The target was the PEPxxWA-CTERM sorting domain-containing protein from Sphingomonadales.

Target sequence: MKKLVLTSTAVALASMATAAGASVTVTTSPGAAVYAGPAPTYDFDTPGTTPTNSGGGIVGPGTTSGQYAQPLGSTGMYFSVGPSTSSPGTIDIANATGVNWVSFIWGSVDTYNTLEVLGTGGSVLATIMGGSLPPANGNQASANSNPIVTLTFSGQDAFDFSGLRLSSTSNAFEIDNIAVNAVPEPATWAMFILGFGLLGGVLRARTAARRRSHSALSFS

Starting minibinder sequence: MKKKKRKITFTNEYEDEDGDPFTMTYDIYQNEDGDDYDDDDEEEYKKTIKEAQKQYEEFEKKSKELQ

All structures and binding outcomes here are computed predictions, and none has been tested by experiment.

The first step made the changes E13T, E15I, E42M and E43K, and came out ahead in the prediction. On the binder's first strand, T13 kept its backbone pairing with target T28 and now met P30, while I15 offered that proline a nonpolar neighbor. In the helix, M42 reached target M129 and K43 stayed clear. Shedding charge beside nonpolar residues may have helped, though the pose also shifted. All four changes were carried forward.

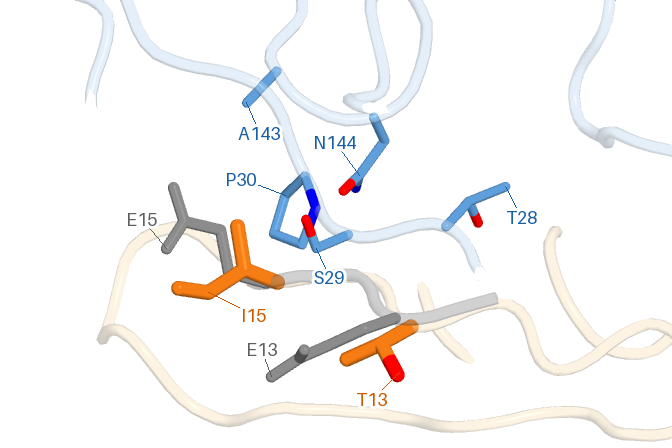
E15I and E13T near target T28, P30 and N144, with the old binder laid onto the new pose, old side chains gray, new ones orange and target residues blue. Each close-up shows one of several predicted models, with close polar atoms joined by dashes; only those that persist from model to model count as bonds in the text.

I8D, F10T, E32M and E51I together fell far behind the running best in the prediction. Binder F10 had lain against target V26, I128, S132 and L133, and I8 against A126. Their small, polar replacements only grazed the surface, the pose moved, and binder T9 lost its backbone pairing with target V26. Stripping the cover from this largely hydrophobic patch was the likely cost.

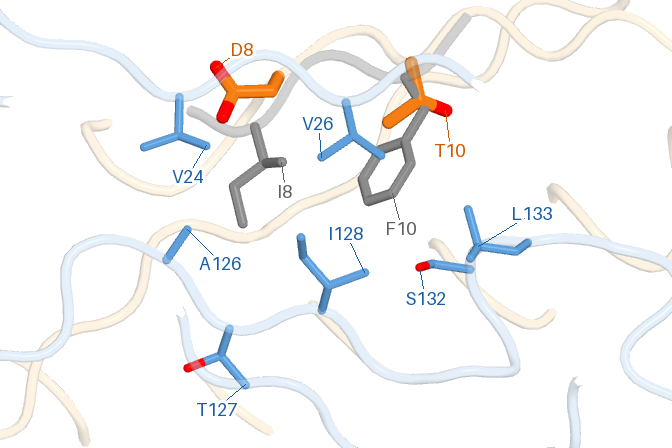
F10T and I8D beside target V26, A126, I128 and L133.

With Y14H, M24V, Y26N and Y45N, the design came out behind. Binder H14 still met target P134 and N144 but lacked the tyrosine's hydrogen bond to the P134 backbone. N26 in the second strand and N45 in the helix lost their bonds to the target backbone at S132 and G131, respectively, probably for want of reach.

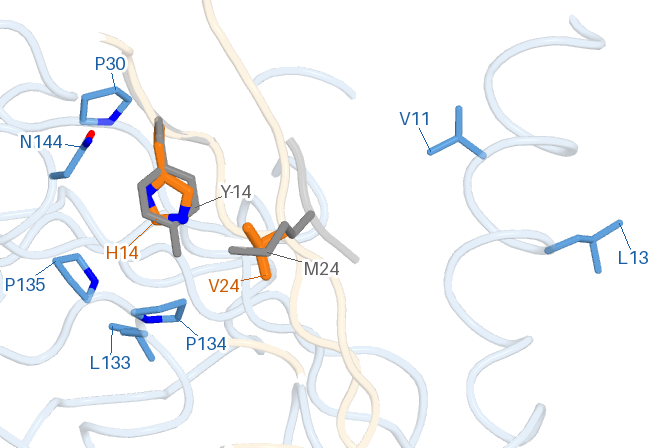
Y14H and M24V with target P134, P135 and N144.

The next step, Y14E, D18Y, D27V and Y29W, landed far behind. Binder E14 retained contact with target N144 but lost P134 entirely. Of the other changed residues only W29 touched the target, at M16. Aromatic rings sit well against proline, so trading the ring for a carboxylate was the main suspect.

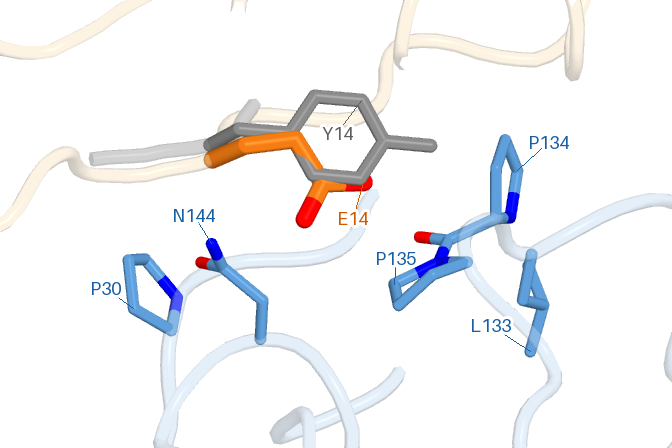
Y14E beside target P134 and N144.

F10Y, Q30N, D35S and L66K came out ahead in the prediction. Binder Y10 covered the same patch as phenylalanine, N30 kept the hydrogen bond to the target's T127 backbone, and S35 and K66 lost their contacts. In the shifted pose, binder I28 met target S132 and Y45 bonded to its backbone. The contacts did not single out a cause, and all four changes joined the running best.

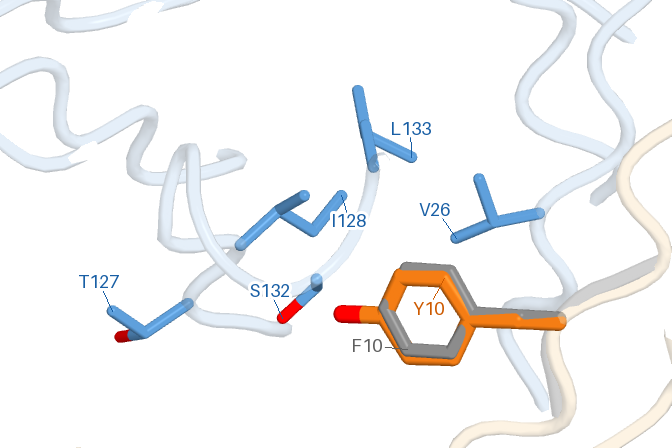
F10Y against target V26, I128, S132 and L133.

K7H, N12A, A52I and Q53L left the prediction about level, and the running best stood. Binder A12 gave up hydrogen bonds to target T28 and the S132 backbone, while I52 in the helix settled more firmly against P134. Either those bonds mattered little or the added nonpolar contact offset them.

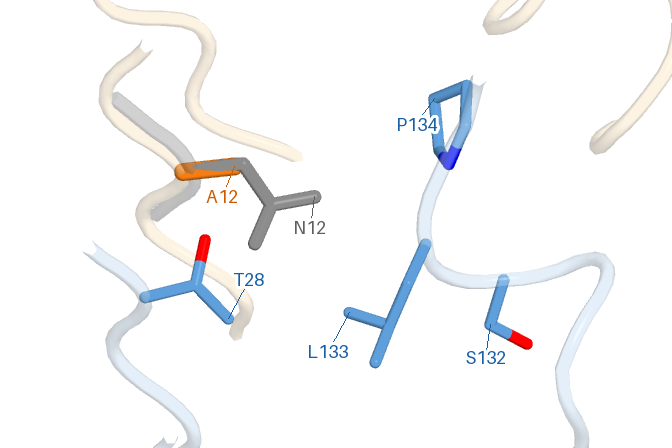
N12A near target T28 and S132.

A step combining N12Q, I28N, G34F and Y37G came out behind. Binder Q12 still bonded to the target's S132 backbone, though no longer to T28. N28 lost target S132 and G37 lost M129, while F34 found T127. The loss of side-chain bulk may have loosened the fit, since binder Y45 also lost its bond to S132.

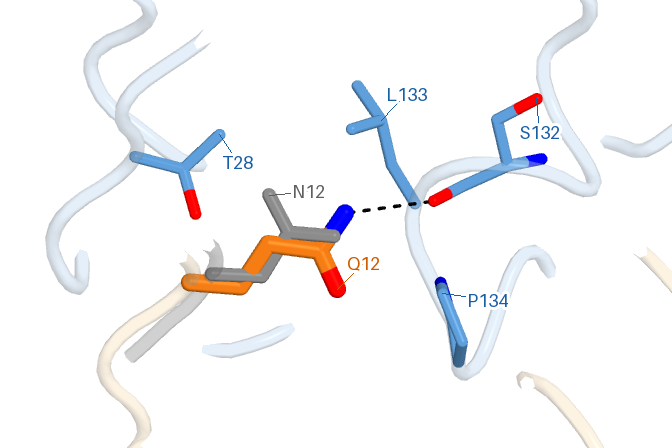
N12Q near target T28, S132 and L133, with the old binder laid onto the new pose.

The prediction also put I8M, Y10R, Y37W and Y45L behind. Binder M8 and W37 broadened their contacts, but R10 held only target V26, abandoning I128, S132 and L133. L45 merely brushed target M129 and had no hydroxyl for the S132 backbone. A flexible, charged arginine was probably a poor substitute for a ring on the hydrophobic patch.

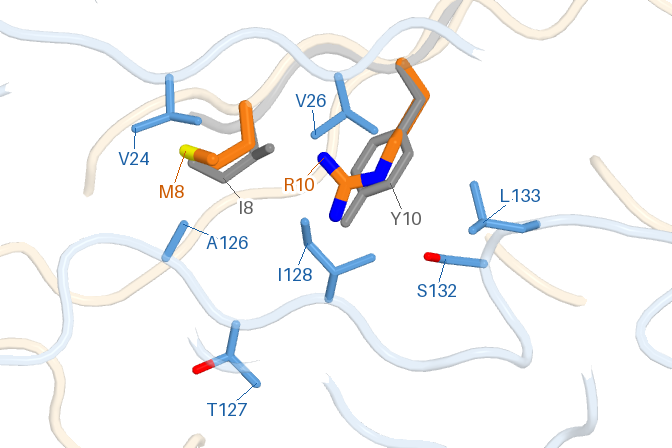
Y10R and I8M with target V24, V26, A126 and I128.

Y10H, Y37L, I49V and Y56F drew roughly even with the running best and were not kept. Binder H10 lost target I128 and L133 but held V26 and hydrogen-bonded to S132, so a smaller, polar ring seemed workable. In the helix, F56 stayed against target P135 and N144 without the hydrogen bond, suggesting that the hydroxyl there was dispensable.

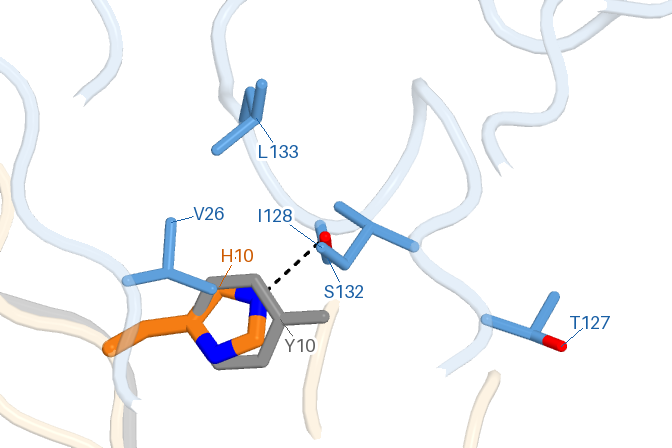
Y10H beside target V26 and S132.

The design carrying Y10F, G34D, I49M and Y56H came out behind. Binder F10 touched the same residues as tyrosine, and D34 and M49 added contacts. However, H56 left target N144 for P134, and binder I28 and Y45 lost their hold on target S132. These losses may have outweighed the gains, and the step could not show that phenylalanine itself was at fault.

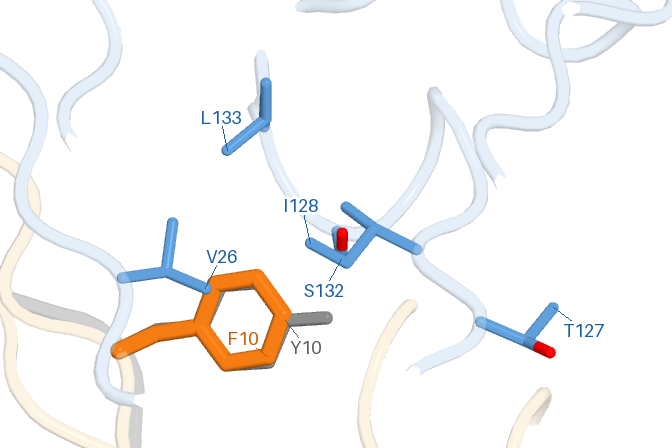
Y10F against target V26, I128, S132 and L133.

T11S, Y14E, I28M and Y37N dropped far behind in the prediction. Binder S11 preserved the strand pairing and M28 still met target S132, but N37 lost M129 and E14 again let go of P134. The pose shifted as well. A second large setback with different accompanying changes strengthened the case against glutamate at position 14.

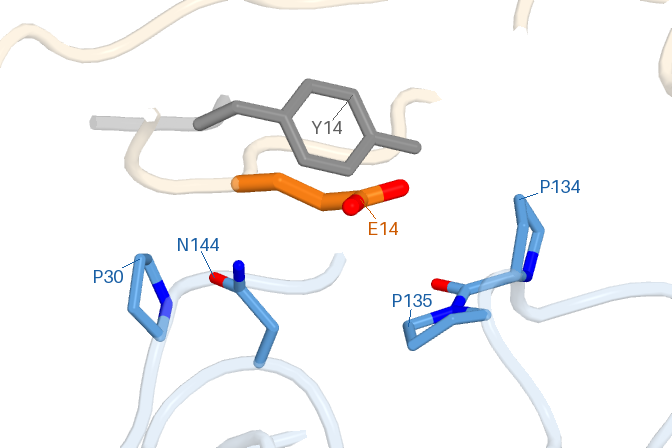
Y14E near target P134 and N144, with the old binder laid onto the new pose.

D27P, D39E, D40E and Q53N made little predicted difference and were set aside. Binder positions 27, 39 and 40 had no lasting target contact before or after. The shorter N53 exchanged target P135 for P134, which suggested some freedom in how the helix met this proline pair.

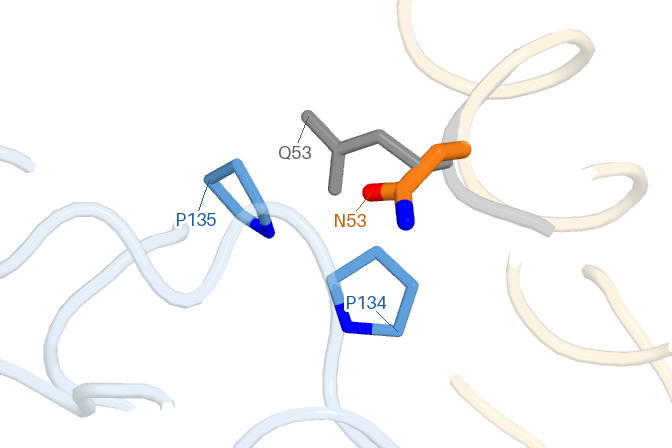
Q53N beside target P134 and P135.

Next came I15Y, Y26I, G34S and Y56W, which ended up behind. Binder Y15 stayed on target P30 but lost the backbone hydrogen bond to N144, and W56 also left N144, lying on P134 and P135 instead. I26 could not replace the tyrosine's bond to the target's S132 backbone. Weaker anchoring at both sites was a plausible explanation.

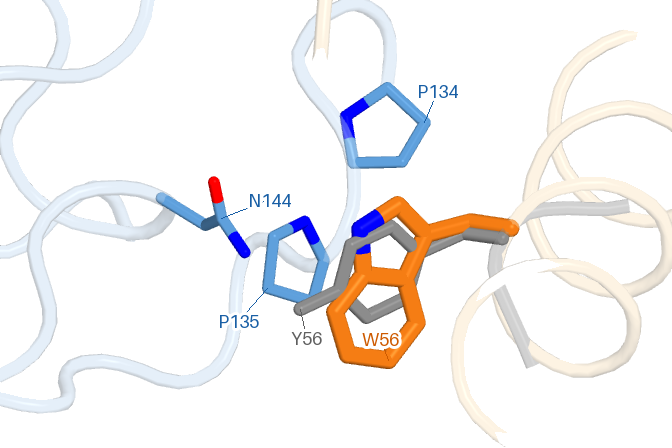
Y56W with target P134, P135 and N144.

T11Y, N12Y, I15P and A52G came out far behind. Both new tyrosines enlarged their contacts, yet binder Y14 lost its packing against target P134, perhaps crowded out as Y12 moved onto that proline. P15, lacking a backbone NH, made no hydrogen bond to target N144. Glycine at position 52 may also have weakened the helix.

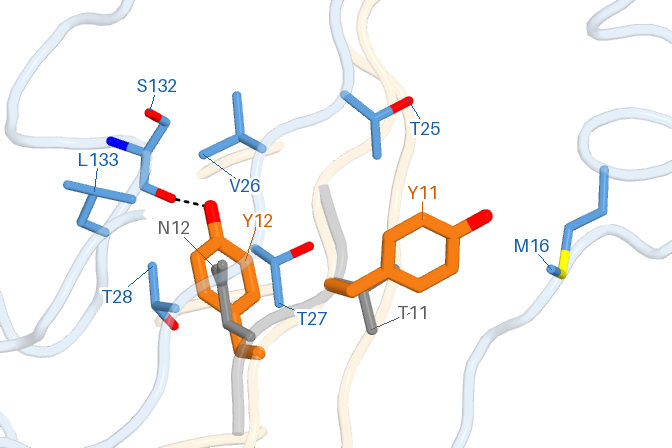
N12Y and T11Y near target T25, T27, T28 and L133, with the old binder laid onto the new pose.

The prediction was essentially unchanged by N12T, Y37N, I49V and F59N, so the running best stayed. Binder T12 rested against target T28 without the asparagine's hydrogen bonds, again suggesting that a small residue sufficed. V49 still met target G131, while N37 only skimmed M129, so the ring at position 37 appeared optional.

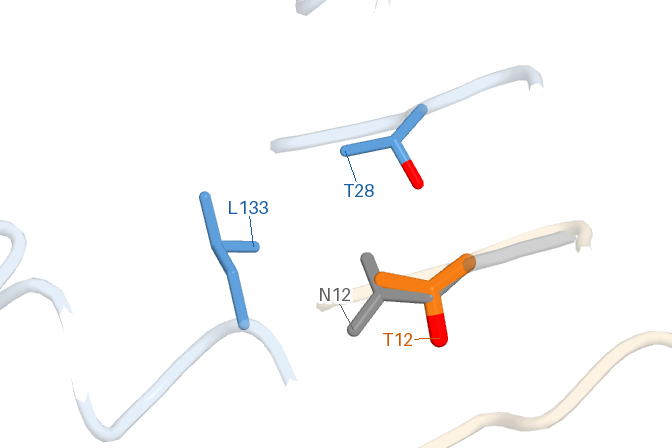
N12T beside target T28 and L133.

R6S, I8Q, Y37H and Q53M left the design behind the running best. Binder R6, early in the first strand, had formed a salt bridge with target D157 and a hydrogen bond to the L125 backbone, and serine made neither. Q8 traded nonpolar contact with target A126 for a bond to the T127 backbone. That end of the strand probably lost its anchor.

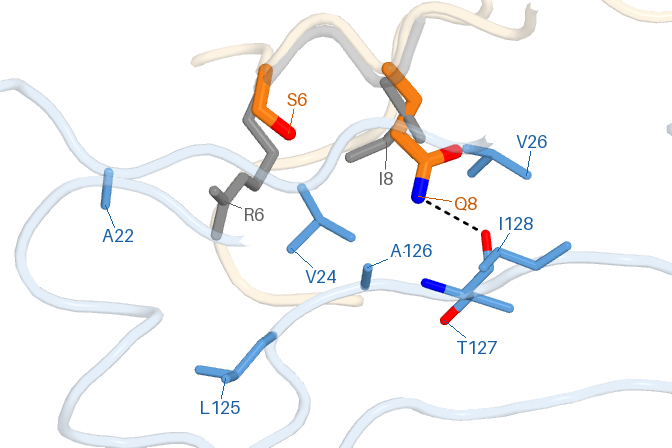
I8Q and R6S with target V24, L125, A126 and T127.

With T9E, Y10K, M24F and Y45R, the design came out far behind. Binder E9 kept its backbone pairing, but K10 lost target I128 and L133 despite bonding to the S132 backbone. R45 lost target M129 and S132, and in the altered pose binder Y14 no longer bonded to P134. Long, charged side chains again seemed ill suited to these uncharged surfaces.

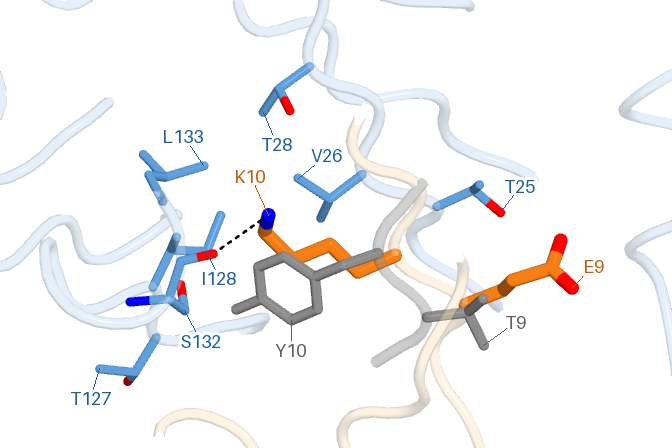
Y10K and T9E near target V26, I128, S132 and L133.

R6L, N12P, G34E and Q53N also finished far behind. Binder L6 could not pair with target D157 and made only glancing contact with V124 and L125. P12 lost the asparagine's hydrogen bonds, but alanine and threonine had lost them in level designs, so distortion of the strand by proline was the likelier problem at that position.

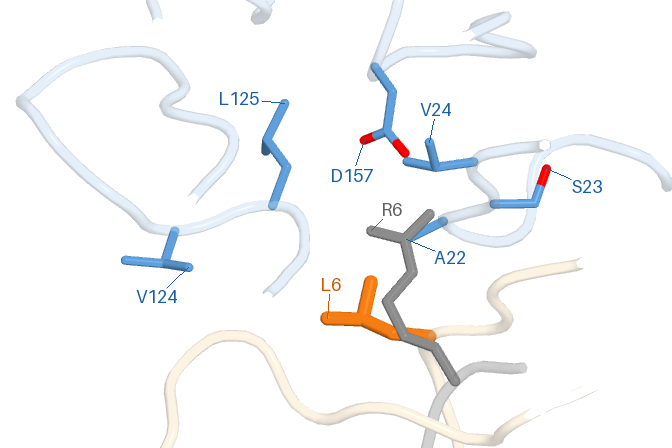
R6L near target V124, L125 and D157.

The best design overall came from the fifth step and carried F10Y, E13T, E15I, Q30N, D35S, E42M, E43K and L66K. It came out ahead of the start in the prediction, with a confidently modeled interface.

Final sequence: MKKKKRKITYTNTYIDEDGDPFTMTYDIYNNEDGSDYDDDDMKEYKKTIKEAQKQYEEFEKKSKEKQ

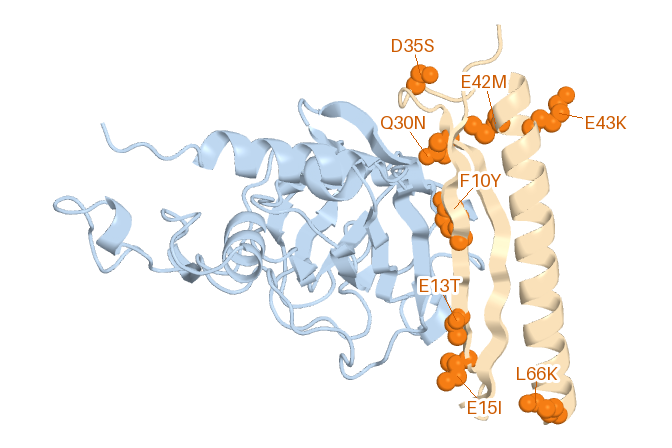
The whole final complex, with the target pale blue, the binder pale orange and side chains that differ from the start as orange spheres.

Because changes always came in groups, the lessons for single positions remained inferences. The predictions favored a binder whose first strand paired with target V26 and T28 through the backbone at positions 9, 11 and 13. Along that strand, they favored R6 for target D157, I8 over A126, a ring at position 10 for the patch around V26 and I128, and Y14 against P134. Position 12 seemed to need a compact residue, with asparagine, alanine and threonine all tolerated, and T13 and I15 suited target P30.

Beyond that strand, the favored designs had Y26 and Y45 reaching the target backbone around S132, N30 bonding to the T127 backbone, and tyrosine or phenylalanine at position 56 against P135 and N144. Binder positions 37, 49 and 53 appeared more forgiving. The predictions argued against charged residues at positions 8, 10, 14 and 45, against losing R6, and against proline or added bulk at position 12.